# Minibinder edits against a Pseudomonas acyl-CoA thioester hydrolase

Target, the Pseudomonas acyl-CoA thioester hydrolase (possibly one domain of it): MSNLPTVFWSGPVQSEWTDYNGHLRDAFYLLIISFAGDELMVQIGLGPEGREQLGHSMFTLESHVQYLREVKVDQVVEVRGQIIAYDAKRLHLNFSLHLQGEQPPLATAEQLWLNVDMSGPKATPLAPTVASAVALMAKADQALETQGSIGRRIGLPAPKPSA

Starting design, an 81-residue minibinder: SPFASGPVEIEDDDGNVLFTTDARDLRGLRDIRPGHSDISPVRIDDKPALVLLRGYLNADGEPRLRLVESLPLTEAEAAAM

Computed backbone of the complex, before any changes:
């Protein structure tokens, strides 16, 4: 059995996210992935109530998206997420979009998030309760199979080795 | 699905019940679904802990919750959650 990352969101591809041929458009892959990001925030204590009580939120600083396969309207998809690494104020995350229950992913989004004190706004360390949840999730995520490639740069394929 | 107040059984990797908790104490979890997780403060043998639970289907196809990781909490930490 595979150790796929946790599912944070699932649902059918909606028609307003698609082109004339019913294919999911590139911008909407990230929209769907952002729904999983919202649930990950809930799980670590930064849902609407937690954000209000702490005065903190997460800003996405970077996304690196790989588009691997098309998907059509009404197909049911799920987004899986994994904490790759973290420090006092940042999360390094990898999300993968799949047809429900299937491999390989349709897309991946490697992201960097920053914890922000909204009163500034300014970067701030994770609140203790959030830090505990992040540590717990990151520990559990170590056992999971990372989807796609981490740290990949945009570029042309490497030249073939010379003979 | 609607939750009433009542116990929810949390299992180990072998399907044995480790402890029970009130469904109302489980944060973000709306339904028990395979592959979904929940991080919640609970009490295990009356000691506070933060737990990561994951939904799965047992051999009979029934949804269940498995304990994946836990972090003991002090009473002050638990109150802060």

The site centered on a target helical face bearing T129, S132, A133, L136, M137, K139 and A140, which the binder covered with I39, L50, L52, E69, L71 and M81. Alongside it, binder G35, S37, I39 and R54 made hydrogen bonds to target T6, V7 and Q43. All structures and binding outcomes here were computed, and none was measured in an assay. Each variant was made from the running best and compared with it.

1. R54A with E69K was predicted to be strongly deleterious. The complex could not be modelled with confidence. Binder R54 on strand 4 had hydrogen-bonded to target T6, and E69 on strand 5 had lain against target L136, K139 and A140. Alanine cannot make that bond and lysine might repel K139, but the two effects could not be separated.

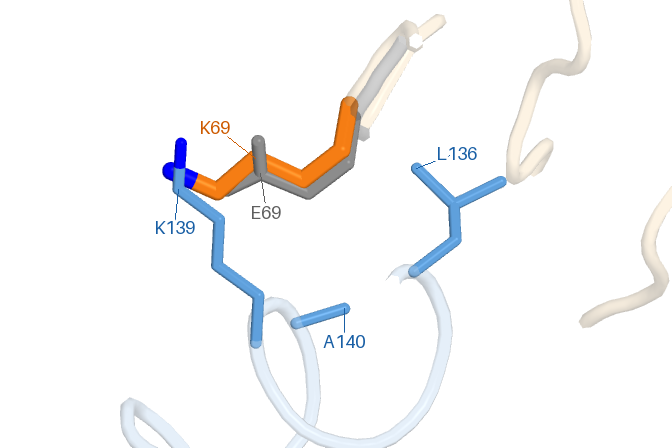
Binder E69K laid onto the earlier design's pose near target L136, K139 and A140, with the old side chain gray, the new one orange and target residues blue. Here and below, any dashes link polar atoms that lie close in one sampled model; only those that persist from model to model count as bonds in the text.

2. L50V with M81D made predicted binding much weaker, and no reliable placement emerged. Binder L50 on strand 4 had covered target S132, A133 and L136, while the terminal M81 had rested on target T129. Shortening the first and charging the second may each have removed nonpolar contact.

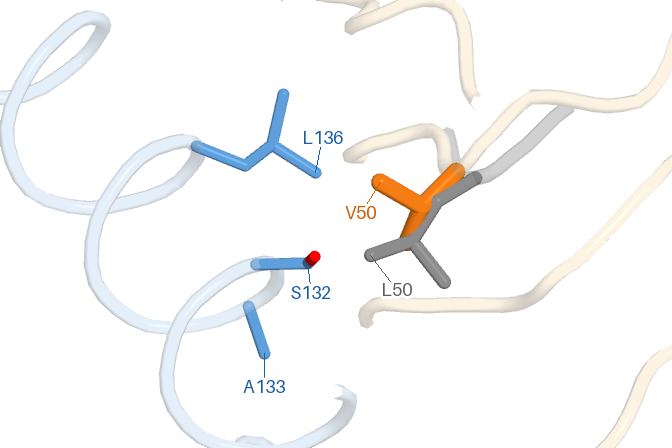
Binder L50V with target S132, A133 and L136.

3. E69L was predicted to diminish binding. Leucine met the same target residues as glutamate, L136, K139 and A140, but binder L71 lost contact with target S132. Next to the positive K139, an acidic side chain probably offered something a nonpolar one could not.

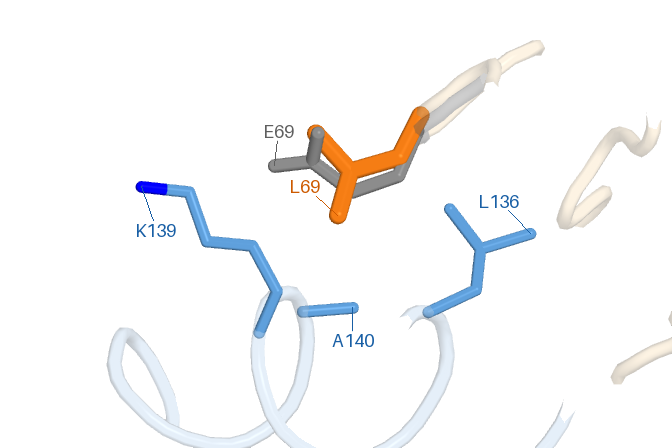
Binder E69L with target L136, K139 and A140.

4. For I39L, the predicted effect was strongly negative. Binder I39 on strand 3 had contacted target A133 and M137 and made a backbone hydrogen bond to target Q43. Leucine lay against Q43, A133 and L136 without that bond, and binder L52 came away from L136 and M137. Moving the side-chain branch outward apparently disturbed the neighboring packing.

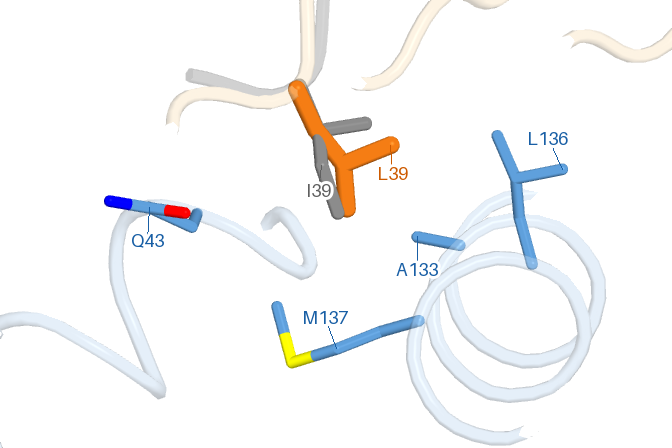
Binder I39L with target Q43, A133, L136 and M137.

5. S37D with M81R was predicted to diminish binding greatly. The model found no dependable arrangement of the chains. Binder S37 on strand 3 had hydrogen-bonded to target T6 and Q43, and M81 had touched target T129. Both neutral residues became charged, and either could have been responsible.

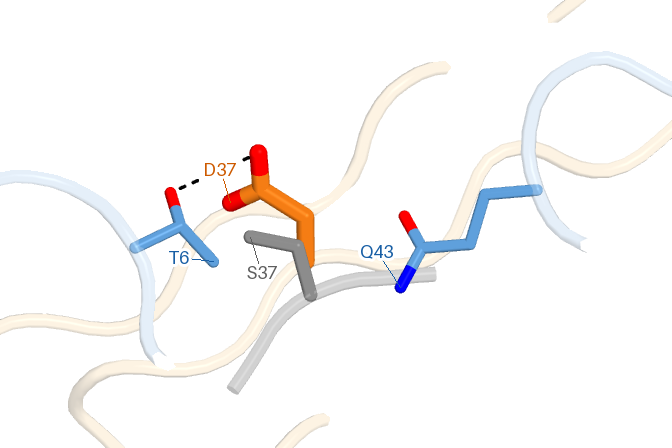
Binder S37D with target T6 and Q43.

6. With G35Y and E69L, predicted binding was far weaker. On binder strand 3, Y35 kept glycine's backbone hydrogen bond with target V7 and reached target R80, while L69 retained glutamate's neighbors. However, binder S37 lost its bond to target T6, and binder L52 left target M137. The drop exceeded that for E69L alone, suggesting that the bulky tyrosine added a cost.

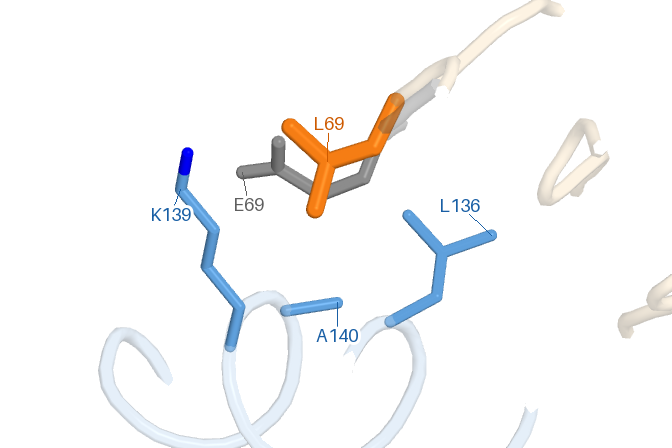
Binder E69L with target L136, K139 and A140.

7. I39Q was predicted to be deleterious. Glutamine hydrogen-bonded to the backbone of target A133 and touched A133 and L136, but the contact with M137 and the backbone bond to Q43 were gone. Binder D38 now met Q43 and sat close to the like-charged target E39. The new bond probably did not repay lost nonpolar contact and possible repulsion.

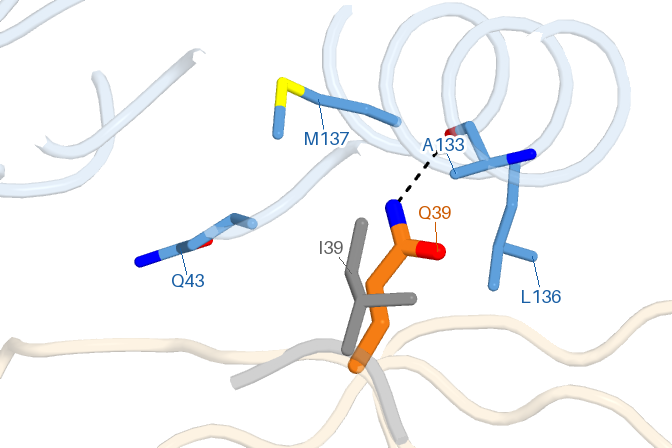
Binder I39Q with target Q43, A133, L136 and M137.

8. D38H with M81F was predicted to boost binding and became the running best. On binder strand 3, H38 only grazed target Q43, as aspartate had, and F81 took methionine's place against target T129. Binder R30 gained a salt bridge with target E39, while binder S37 lost its bond to target T6. Removing an acid near E39 or putting a broad ring on T129 could have helped, but neither edit was tested alone.

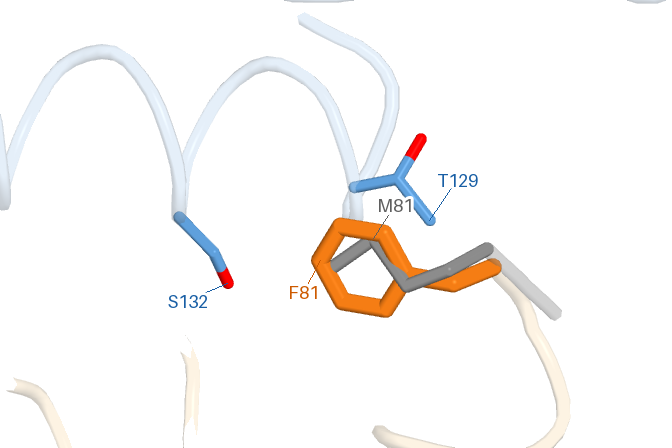
Binder M81F with target T129 and S132.

9. R33Q with L71Q was predicted to be neutral and was not kept. Binder R33, in a loop, had hydrogen-bonded to target S10, which glutamine only brushed. On strand 5, Q71 skimmed target S132 and L136 where leucine had rested on S132, and binder L50 lost target A133. These contacts seemed dispensable in this design.

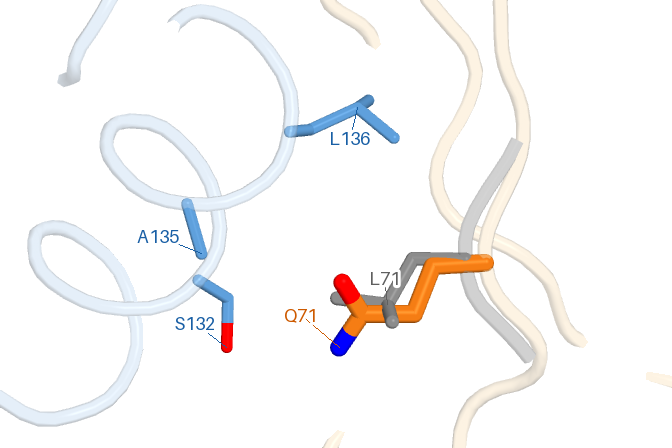
Binder L71Q with target S132, A135 and L136.

10. The predicted effect of I39L with R54K was negative. This time binder L39 preserved isoleucine's backbone bond to target Q43 and its contacts with A133, L136 and M137, though binder L52 again lost M137. K54 made only glancing contact with target L4 and T6, without arginine's hydrogen bond. Either loss may have mattered, although I39L had already fared poorly alone.

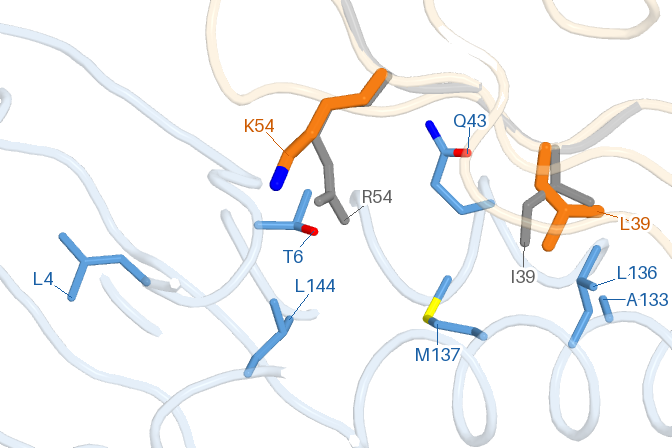
Binder I39L and R54K with target L4, T6, Q43, A133, L136, M137 and L144.

11. E69W with L71H made predicted binding much weaker, leaving no trustworthy model of the complex. In the running best, binder E69 formed a salt bridge with target K139, and L71 touched target S132. Tryptophan could not keep that charge pair, and two rings on strand 5 may also have crowded the helix.

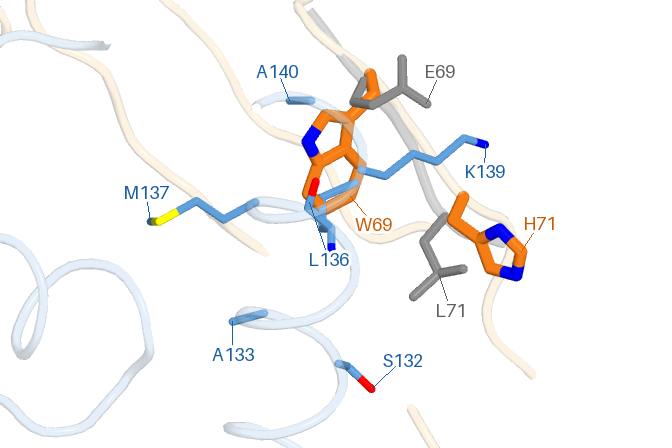
Binder E69W and L71H laid onto the earlier design's pose near target S132, A133, L136, M137, K139 and A140.

12. L50R was predicted to be highly deleterious. Arginine still touched target A133 and L136, and it hydrogen-bonded to S132 and the backbone of T129. Binder S37 regained target T6 and binder V68 reached target A140, but binder R30 lost its salt bridge and I39 left target M137. The cost of confining a long, charged side chain on this largely nonpolar patch probably outweighed the new bonds.

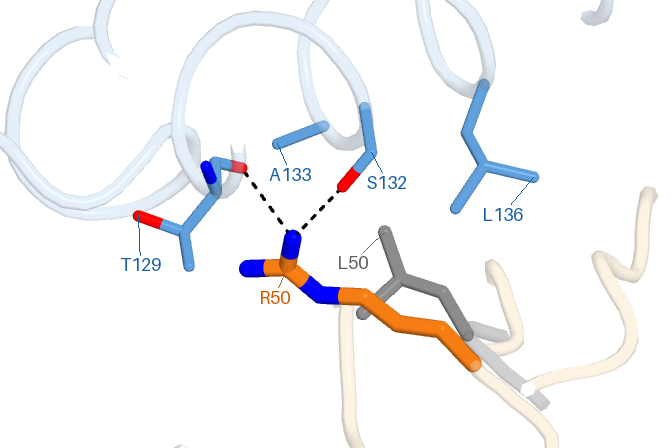
Binder L50R with target T129, S132, A133 and L136.

13. H36F with L50Y had a large negative predicted effect. On binder strand 3, F36 extended histidine's contact with target V7 to F8, W9 and S10, and S37 regained its bond to target T6. Binder Y50 kept target S132 and A133 but lost L136. That loss was a plausible cause, given the other results at position 50, though H36F could not be excluded.

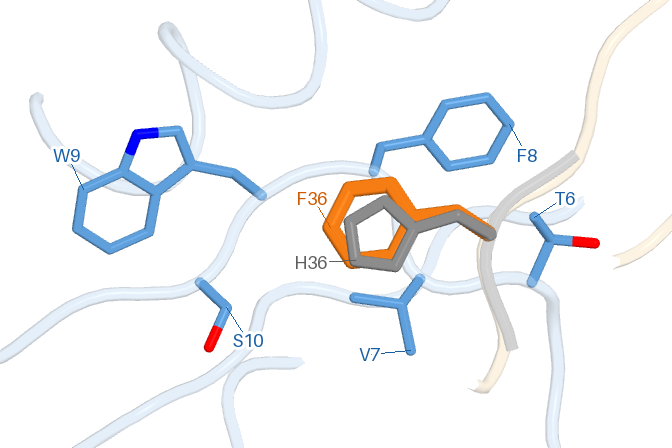
Binder H36F with target T6, V7, F8, W9 and S10.

14. S37A with L71V left predicted binding about the same, and neither edit was retained. Binder A37 lay loosely near target T6, V7 and Q43, without serine's backbone bond to Q43. V71 touched target L136 instead of S132, and binder R30 lost its salt bridge. Both edited positions appeared to tolerate a small nonpolar residue.

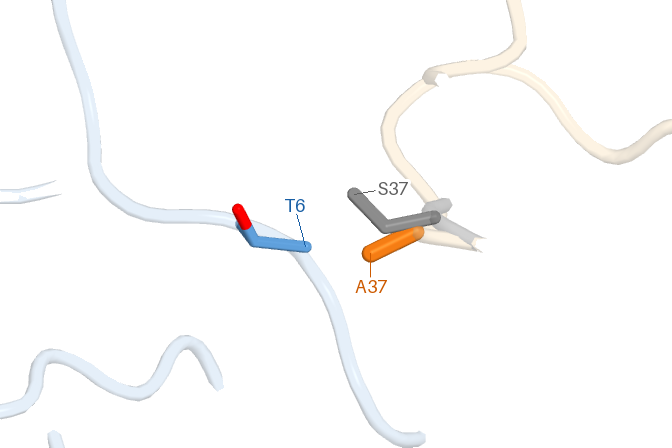
Binder S37A with target T6.

15. A80L was predicted to be neutral, so the running best stood. Alanine, in the binder's helix, had just reached target T129, and leucine did little more against P128 and T129. The salt bridge from binder R30 was again absent. This position probably lay too far out for extra bulk to matter.

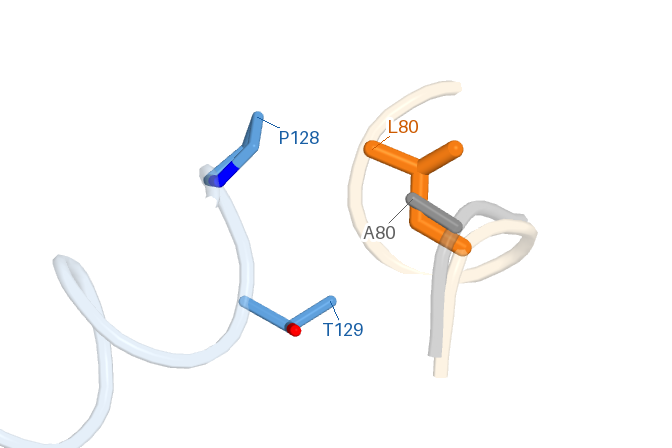
Binder A80L with target P128 and T129.

16. D13E with T21V was predicted to be beneficial and became the running best. Neither binder D13, in a loop, nor T21, on strand 2, had steadily contacted the target. Afterward E13 only brushed target M1, and V21 still made no steady contact. Binder S37 recovered its bond to target T6, while R30 lost its salt bridge. These contacts did not explain the gain.

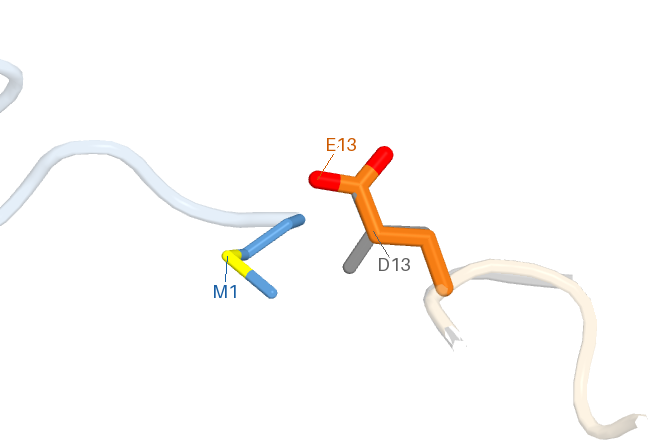
Binder D13E with target M1.

17. With E69A, predicted binding was weaker. Alanine still touched target L136 and A140 but lost both the packing and the salt bridge with K139. Together with E69L, this suggested that binder position 69 needed glutamate's charge, since neither a small nor a larger nonpolar residue could replace it.

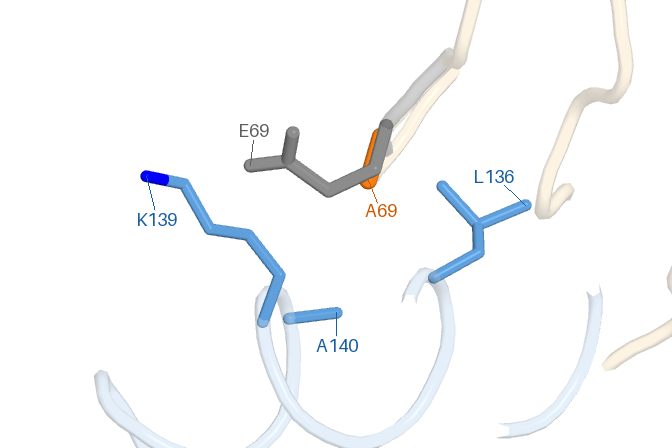
Binder E69A with target L136, K139 and A140.

18. H36L made predicted binding stronger and was carried forward. Binder H36 had lain against target V7 and hydrogen-bonded to its backbone, whereas leucine lightly touched target E39 and Q43. Binder G35, S37 and I39 lost their hydrogen bonds to V7, T6 and Q43, respectively. In exchange, binder R30 recovered its salt bridge with E39, I39 gained target L136, and S70 made a backbone hydrogen bond to target K139. The benefit probably came indirectly, from better seating against the helices.

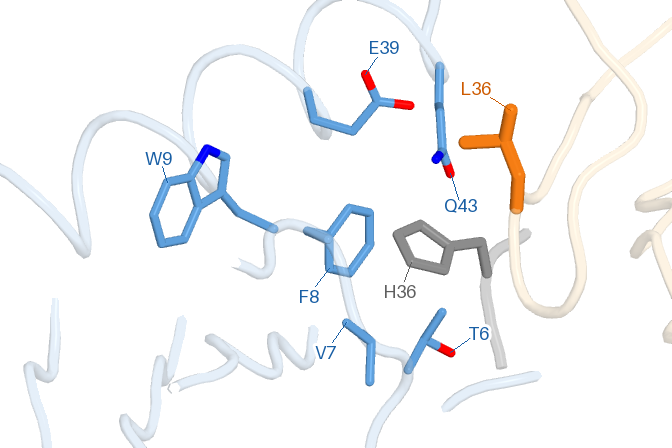
Binder H36L with target T6, V7, F8, W9, E39 and Q43.

Variant 18 was the best overall. It carried D13E, T21V, H36L, D38H and M81F, had a confidently modelled interface, and was predicted to bind far better than the start.

Final design: SPFASGPVEIEDEDGNVLFTVDARDLRGLRDIRPGLSHISPVRIDDKPALVLLRGYLNADGEPRLRLVESLPLTEAEAAAF

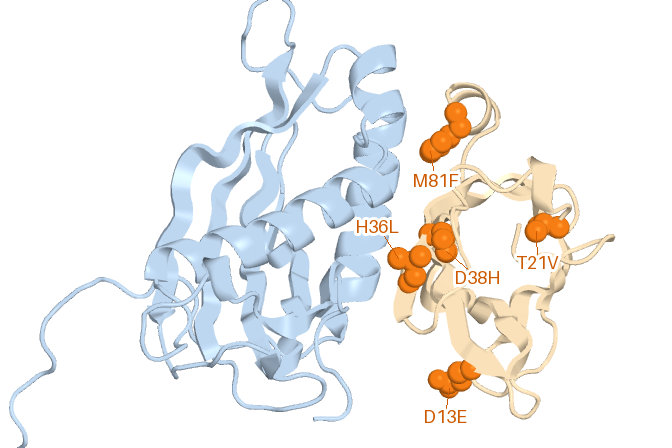
The whole final complex, with the target pale blue, the binder pale orange and side chains that differ from the start as orange spheres.

The predictions favored aliphatic side chains over the target helix around L136. In the final design, binder I39 covered A133, L136 and M137, L50 covered S132 and L136, and L52, which was never edited, also met L136. Isoleucine was preferred to leucine or glutamine at position 39, and every variant that replaced L50 fared much worse. Binder L71 lay against A135, L136 and K139, though glutamine and valine had been tolerated there in paired edits. F81 covered T129 and S132, and charged residues at that position appeared only in strongly deleterious pairs.

Around this patch, the predictions favored glutamate at binder position 69 to pair with target K139 and, less certainly, arginine at 54 to hydrogen-bond to target T6. Binder R30 paired with target E39 and touched V42, but its salt bridge came and went without consistently following the outcome. Leucine was favored over histidine at binder position 36, even at the price of strand 3's hydrogen bonds. The changes to avoid, by these predictions, were removing the acid opposite K139, reshaping I39, and trading the nonpolar packing of I39 or L50 for new hydrogen bonds.